# Mutating a nanobody against a ribbon-helix-helix protein

The target is a ribbon-helix-helix domain-containing protein from Alphaproteobacteria, and the binder is a nanobody.

Target sequence: MAEVRAEGAPTIALDPGDQRLEKHSVTLFQHRTSLSLEPPFWAALRRLAAARGQSLNALIAEIDAARSGNLSSALRVWVLQQISAGR

Starting nanobody: QVQLQESGGGLVQPGGSLRLSCAASGLTSSLYFMSWYRQAPGKERELVATTLSSGGFEQYADSVKGRFTISRDNAKNTVSLQMNSLKPEDTAVYYCNLIVWRAGQFYNYWGQGTQVTVSS

Backbone model:
């Protein structure tokens, strides 16, 4: 097979909303809390929760229970580590 | 296509400093992580430091806080890791990692790694 590099990959379309924080309410073990994350992180959390057979809320609660910093930062790092590991 | 090139590794005495750099070519996305991981012999690869392209988010492993600083040069799509007060425990292969949001998905890219050795 002739190697043709995919140099013609489409120009990435900038979506100004991809960097805008979206606020969601989640119910954690003790109470409702409000979280703000960029939309790609919400998309990743939903996908990874589904892949693990969990609700989004259950996944967030699990990460909350294991964290040592603020929850939003813990969620970003968790997503980063999942993606870097090929998930 | 995205390519990553690390540089700046080497041999240094305890207490010394090194500056690692990672240059990304082919990157056009507005949202991405640039991160440093390290892997010592016989250990799992661990996150050392990360920064998000939008700014305002940096995280460090507890073992390097106060000694290492991640910084970005957006004009050159380069991330650097300033490593001060180096210890023998910092000896590892350091890998640049880029995670890019594009077309509704995250894409994951790794560099080839650069060796850092801290020894007397």
């Amino acid at each position: 097979m002739a190697e043709v590099r995919a140099e013609g990959a489409p120009t990435i379309a900038l979506d100004p909303g991809d960097q805008r924080l979206e606020k969601h309410s989640v119910t954690l073990f003790q109470h409702r809390t409000s979280l703000s994350l960029e939309p790609p992180f919400w998309a990743a959390l939903r996908r990874l929760a589904a892949a693990r057979g969990q609700s989004l809320n259950a996944l967030i609660a699990e990460i909350d229970a294991a964290r040592s910093g603020n929850l939003s930062s813990a969620l970003r790092v968790w997503v980063l580590q999942q993606i870097s590991a090929g998930r | 296509q995205v390519q990553l090139q690390e540089s700046g590794g080497g041999l240094v005495q305890p207490g010394g400093s090194l500056r690692l750099s990672c240059a990304a070519s082919g990157l056009t996305s507005s949202l991405y992580f640039m991160s440093w991981y390290r892997q010592a012999p016989g250990k799992e690869r661990e996150l050392v430091a990360t920064t998000l392209s939008s700014g305002g988010f940096e995280q460090y492993a507890d073992s390097v806080k106060g000694r290492f600083t991640i910084s970005r040069d957006n004009a050159k799509n380069t991330v650097s890791l300033q490593m001060n007060s180096l210890k023998p425990e910092d000896t590892a292969v350091y890998y640049c990692n880029l995670i890019v949001w594009r077309a509704g998905q995250f894409y994951n890219y790794w560099g080839q790694g650069t060796q850092v050795t801290v020894s007397s």

Both chains are numbered sequentially, with no antibody numbering scheme. All structures and binding effects here are computed estimates that would need confirming by experiment.

The site is largely helical. Target Pro40, Phe41, Val77, Leu80 and Ile83 offer nonpolar surface, while Asp18, Gln19 and Ser84 offer hydrogen bonds. The nanobody engages it with all three complementarity-determining loops (CDRs) and several framework residues.

Each trial mutates the reference, the best design so far, and its mutations are carried forward only if they improve on it.

## Trial 1: Val100 to Tyr, Tyr109 to Asn

This variant's predicted affinity rises above that of the starting design, and it becomes the reference. Neither CDR3 position touches the target steadily before or after, so the contacts do not explain the gain.

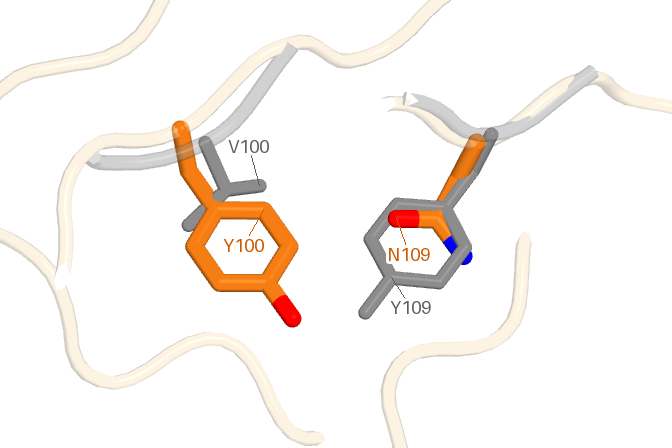
Val100 to Tyr and Tyr109 to Asn, with old side chains gray and new ones orange; target residues, blue in these close-ups, are too distant to appear. Throughout, dashed lines are the polar contacts of just the one model drawn; some don't hold up in repeat predictions, and the text doesn't count them.

## Trial 2: Leu31 to Met, Phe57 to Tyr, Asn97 to His

In the computational screen, these mutations are predicted to weaken binding greatly. Leu31 lies against target Asp18, Glu38 and Pro40, Phe57 covers target Ser73, Arg76 and Val77, and Asn97 grazes target Leu80 and Ser84. The variant has no reliable placement, leaving the cause unresolved.

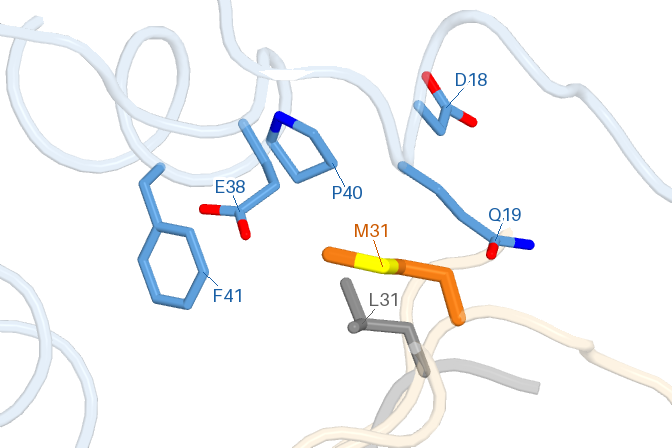
Leu31 to Met near target Asp18, Glu38 and Pro40.

## Trial 3: Ser30 to Thr, Leu31 to Thr, Phe106 to Leu

These changes are expected to weaken the complex severely, and no dependable binding mode emerges. In the reference, Ser30's backbone hydrogen-bonds to target Gln19, and Phe106 of CDR3 spans target Pro40, Phe41, Ala44 and Ile83. Shrinking both Leu31 and Phe106 may remove too much nonpolar surface around target Pro40.

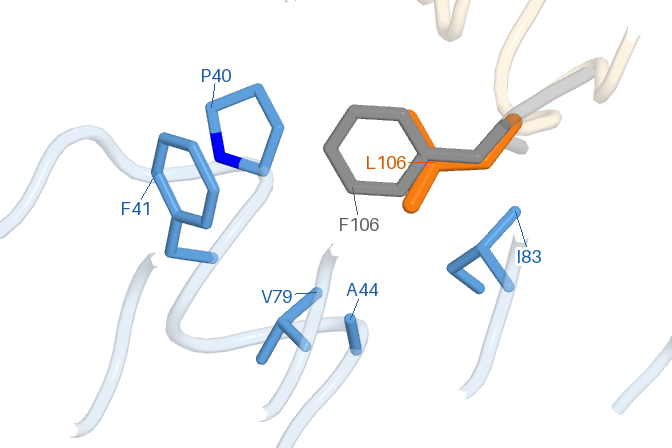
Phe106 to Leu, overlaid on the reference pose near target Pro40, Phe41 and Ile83.

## Trial 4: Phe57 to Tyr, Ile99 to Leu

The variant's affinity probably sinks far below that of the reference, and its orientation is uncertain. Ile99 of CDR3 rests on target Leu80, Ile83 and Ser84. Leucine branches farther from the backbone, while tyrosine adds a hydroxyl at position 57; either could spoil a close fit.

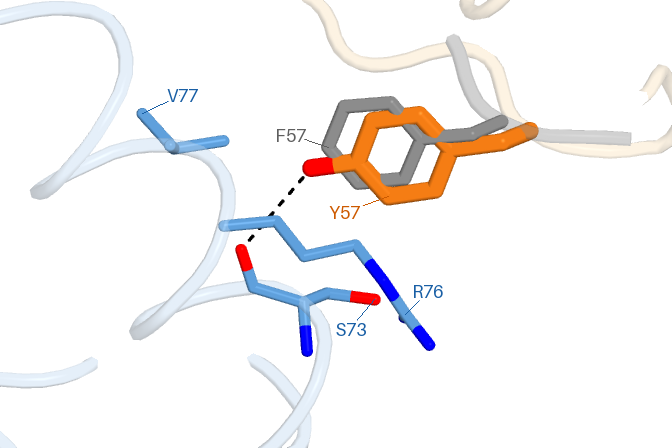
Phe57 to Tyr beside target Ser73, Arg76 and Val77.

## Trial 5: Ser54 to Leu

The screen predicts essentially unchanged binding, so the reference stands. Ser54 of CDR2 touches target Gln19 and hydrogen-bonds to target Glu38. Leucine packs against both but cannot make that bond, apparently an even trade. Ser30 still bonds to target Gln19, though no longer through its backbone.

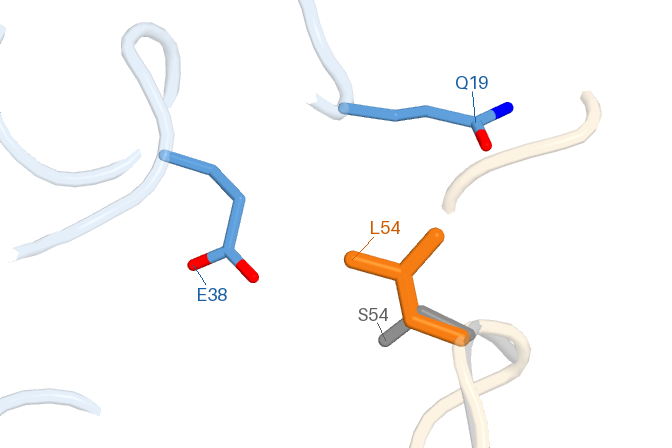
Ser54 to Leu beside target Gln19 and Glu38.

## Trial 6: Ser35 to Phe, Phe57 to Tyr

This pair is expected to weaken the complex greatly. Phe35 presses on target Leu80, which serine only brushed, while Tyr57 loses target Arg76. The binder shifts: Asn97 gains a hydrogen bond to target Ser84, but Leu47 and Thr50 leave target Leu80, and Phe33 leaves target Arg76. The added bulk may displace its neighbors.

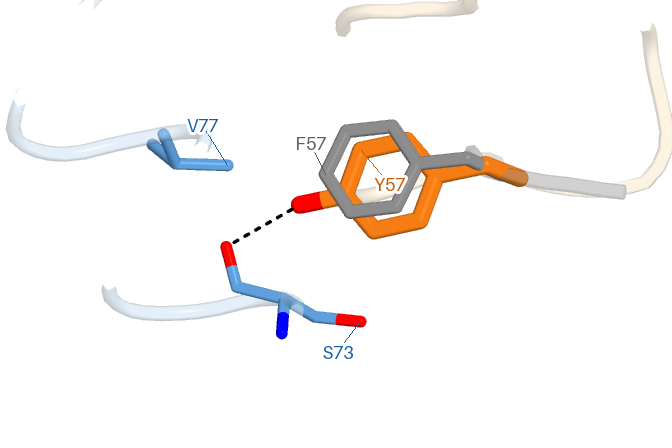
Phe57 to Tyr near target Ser73 and Val77, with the old binder overlaid on the new pose.

## Trial 7: Phe33 to His, Ile99 to Leu

Predicted affinity falls far below that of the reference, with no settled pose. Phe33 of CDR1 bridges target Phe41, Arg76 and Leu80, a largely nonpolar patch that may suit histidine poorly. However, Leu99 also appears in trial 4 and could contribute.

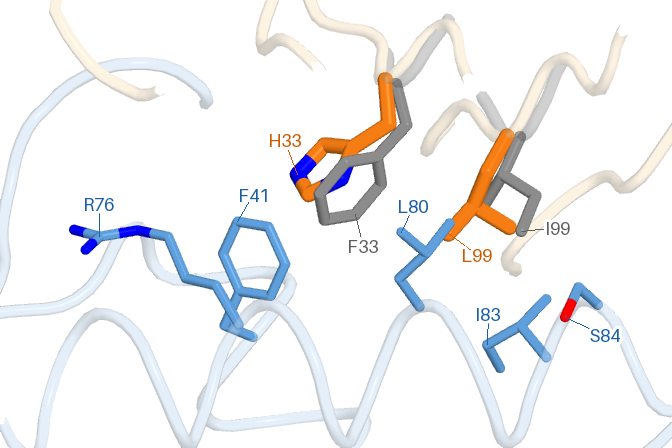
Phe33 to His and Ile99 to Leu, overlaid on the reference pose near target Phe41, Leu80 and Ile83.

## Trial 8: Leu52 to Phe

The calculation predicts weaker binding. Leu52 of CDR2 contacts target Phe41. The larger ring keeps that contact and reaches target Glu38, but Ser54 loses target Gln19. A ring beside a carboxylate may be poor compensation for disturbing the loop.

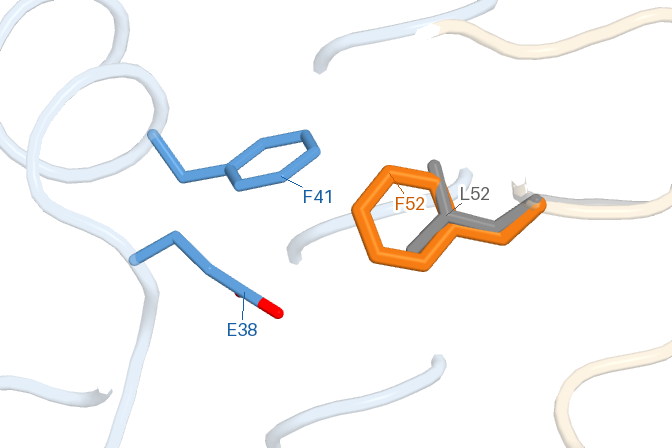
Leu52 to Phe near target Glu38 and Phe41, with the old binder overlaid on the new pose.

## Trial 9: Asn97 to Phe

This mutation is expected to weaken the complex. Phenylalanine packs against target Leu80 and Ser84, which asparagine scarcely reaches. Yet Ile99 loses target Ser84, and Asn108 loses its hydrogen bonds to the backbone of target Ile83 and Ser84. The ring seems to crowd out better interactions.

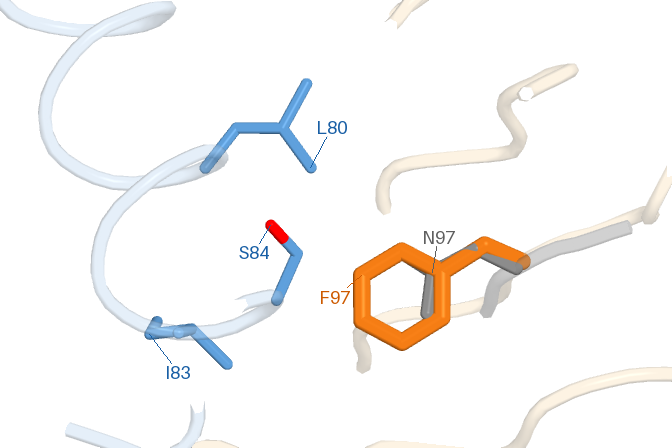
Asn97 to Phe beside target Leu80, Ile83 and Ser84.

## Trial 10: Ile99 to Val

The variant's affinity probably rises, and it becomes the reference. Valine keeps isoleucine's branching next to the backbone and its contacts with target Leu80, Ile83 and Ser84, while Phe106 now reaches target Val79. Removing one carbon may let CDR3 settle closer to the helix.

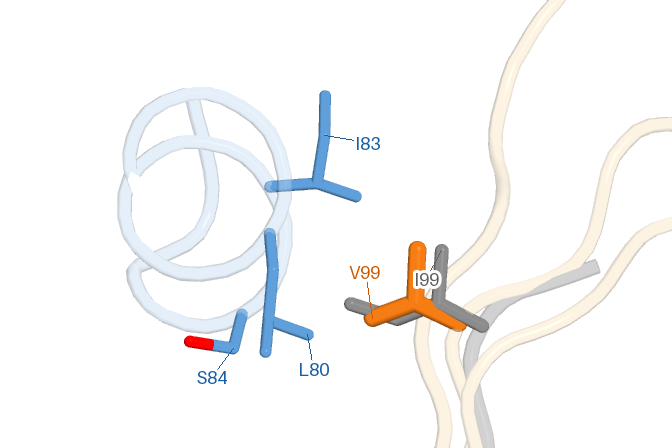
Ile99 to Val against target Leu80, Ile83 and Ser84.

## Trial 11: Leu31 to Ile, Phe33 to Tyr, Ser35 to Ala

The screen predicts weaker binding. The binder moves: position 31 gives up target Glu38 and Pro40 for a faint touch on Gln19, position 33 trades target Phe41 and Arg76 for Ser84, and Ala35 makes no steady contact. Leu47, Thr50 and Leu52 also lose packing, which new contacts from Asn97 and Trp101 apparently cannot offset.

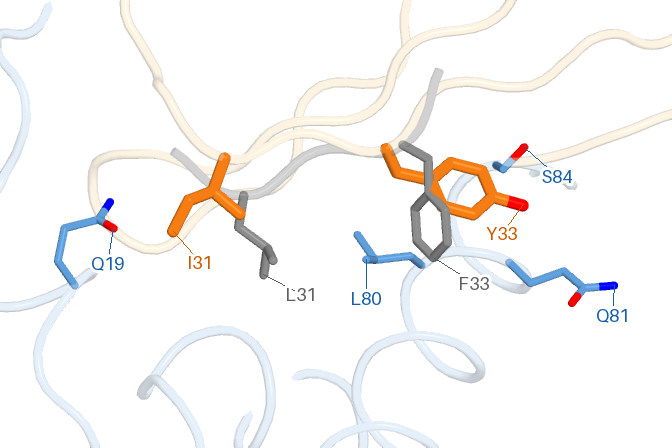
Phe33 to Tyr and Leu31 to Ile near target Gln19, Leu80 and Ser84, with the old binder overlaid on the new pose.

## Trial 12: Phe33 to Trp, Phe106 to Tyr

A much weaker complex is expected, and the model finds no convincing placement. Both original rings contact target Phe41 and its nonpolar surroundings. Each replacement is larger and adds a polar group, which may be hard to accommodate there.

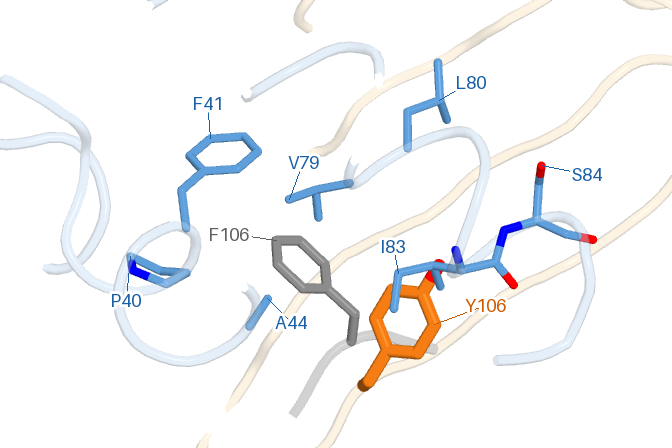
Phe106 to Tyr, overlaid on the reference pose near target Pro40, Phe41, Val79 and Ile83.

## Trial 13: Ser54 to Leu

With Val99 now present, this variant's affinity probably stays level with the reference, which is retained. Serine here touches only target Gln19, and leucine adds target Glu38. Extra nonpolar contact seems worth little on this polar edge.

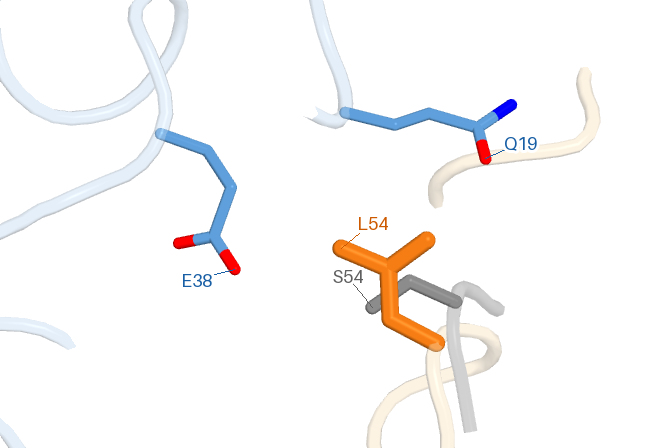
Ser54 to Leu near target Gln19 and Glu38.

## Trial 14: Phe57 to Leu, Val99 to Met, Trp101 to Tyr

The calculation predicts far weaker binding. Leu57 keeps phenylalanine's partners, but Met99 loses target Ser84, and Tyr101 loses both tryptophan's hydrogen bond to target Asp18 and its contact with target Ala43. Tyr37, Phe106 and Asn108 also shed packing, suggesting that the CDR3 changes loosen the fit.

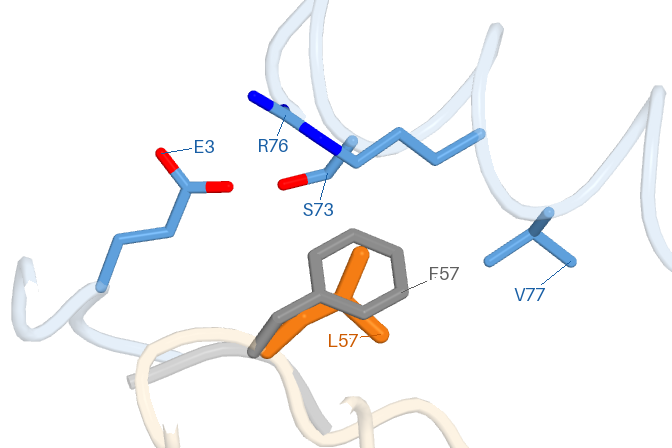
Phe57 to Leu near target Ser73, Arg76 and Val77, with the old binder overlaid on the new pose.

## Trial 15: Leu31 to Phe, Val99 to Ser

These mutations are expected to weaken the complex sharply, and the binding mode becomes uncertain. Phe31 may crowd target Glu38 and Pro40, while serine replaces valine's nonpolar contact with target Leu80 and Ile83 by a small polar group. Their effects cannot be separated.

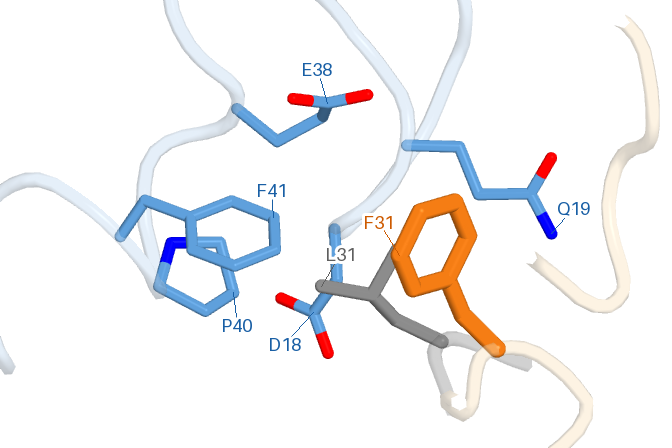
Leu31 to Phe, overlaid on the reference pose near target Asp18, Glu38 and Pro40.

## Trial 16: Phe33 to Asp, Phe57 to Leu, Trp101 to Asn

Affinity probably drops far below that of the reference, and no trustworthy pose results. Three aromatic contacts change at once. Aspartate could in principle pair with target Arg76, but burying its charge beside target Phe41 and Leu80 is likely costly.

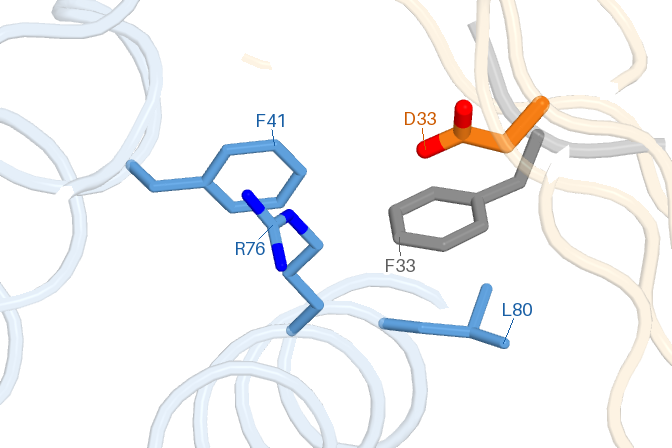
Phe33 to Asp, overlaid on the reference pose near target Phe41, Arg76 and Leu80.

## Trial 17: Val99 to Ile, Asn108 to Ala

The screen predicts a large loss of binding. Isoleucine keeps valine's partners but reverses trial 10. Alanine barely reaches target Ile83 and cannot make Asn108's hydrogen bond to the backbone of target Ser84. Although Asn97 gains a bond to that serine, Trp110 loses one, and Tyr37 and Leu47 lose packing. Both mutations may contribute.

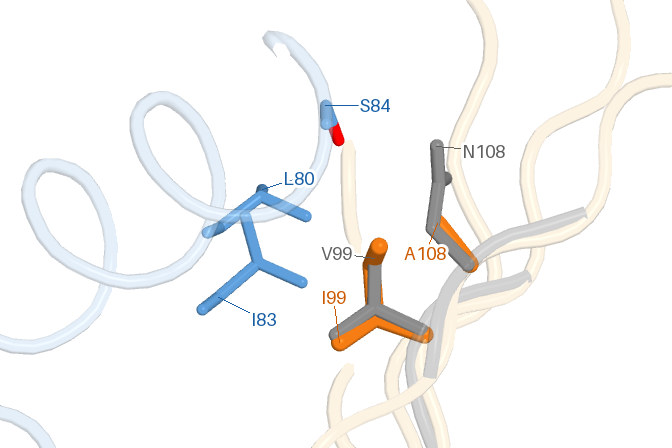
Val99 to Ile and Asn108 to Ala near target Leu80, Ile83 and Ser84, with the old binder overlaid on the new pose.

## Trial 18: Ser30 to Lys, Ser35 to Phe, Thr50 to Tyr

The complex is expected to be far weaker, with no well-defined pose. Ser35 and Thr50 both face target Leu80, where two rings probably lack room. Lysine's effect at position 30, whose backbone bonds to target Gln19, is unknown.

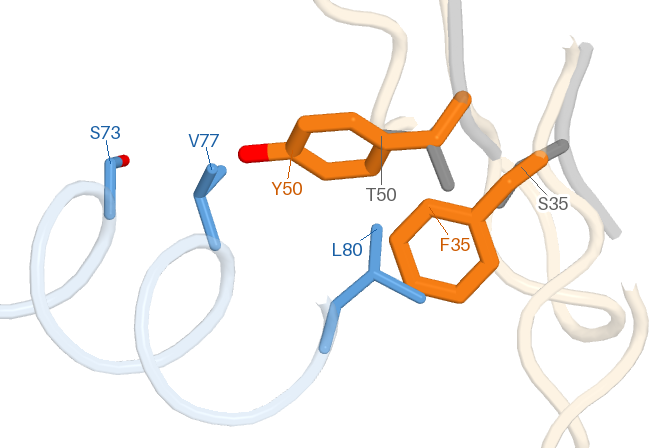
Ser35 to Phe and Thr50 to Tyr, overlaid on the reference pose near target Ser73, Val77 and Leu80.

## Trial 19: Ser30 to Gly, Phe57 to Leu, Asn97 to Ser

The variant's predicted affinity rises, and it becomes the reference. Gly30 keeps the backbone bond to target Gln19, Leu57 still covers target Ser73, Arg76 and Val77, and Ser97 makes no steady contact. Thr28 gains a hydrogen bond to the backbone of target Leu14, while Leu31 and Ser54 add packing. Trp101 loses its bond to target Asp18, and Val99 and Asn108 lose some packing. Glycine's flexibility may help CDR1 adjust, but no single mutation can be credited.

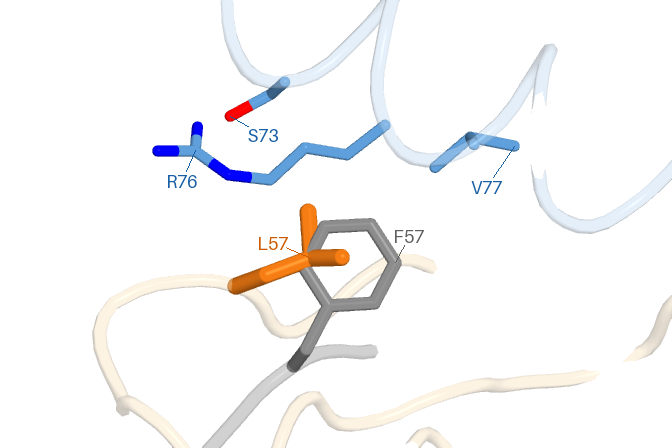
Phe57 to Leu against target Ser73, Arg76 and Val77.

## What the target asks of a binder

The best design comes from trial 19 and carries Gly30, Leu57, Ser97, Val99, Tyr100 and Asn109. Its interface is confidently modelled, and it is predicted to bind far better than the start.

Final nanobody: QVQLQESGGGLVQPGGSLRLSCAASGLTSGLYFMSWYRQAPGKERELVATTLSSGGLEQYADSVKGRFTISRDNAKNTVSLQMNSLKPEDTAVYYCSLVYWRAGQFYNNWGQGTQVTVSS

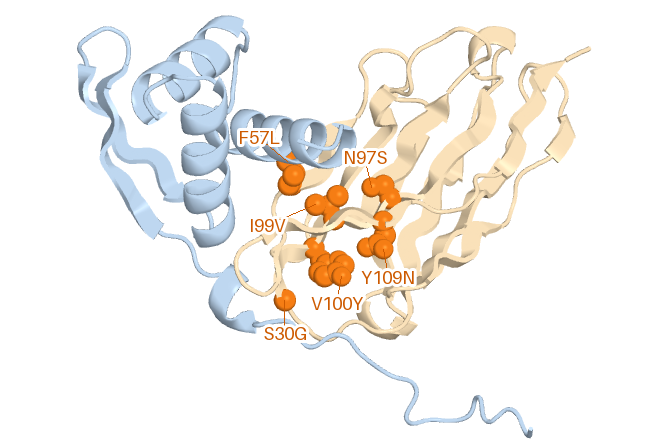
The final complex, with the target pale blue, the binder pale orange and side chains that differ from the start as orange spheres.

The predictions favor a closely fitted nonpolar core around target Pro40, Phe41, Leu80 and Ile83: leucine at binder positions 31 and 52, phenylalanine at 33 and 106, tryptophan at 101, and compact valine at 99. Leucine suffices at 57, and serine or leucine serves at 54. Many of these preferences rest on combined mutations and remain tentative.

Around that core, the final model holds target Gln19 with Gly30's backbone and target Ser84 with Tyr37's hydrogen bond. It also engages the target loop from Ile12 to Leu14, through backbone hydrogen bonds from Gly26 and Thr28 and packing by Leu27, Tyr100 and Arg102.

The predictions argue against rings at binder positions 52 and 97 and, less directly, against bulk at 35 and 50, tyrosine at 57, alanine at 108, and polar replacements in the core. They favor side chains that preserve their neighbors' contacts over larger ones that add contacts of their own.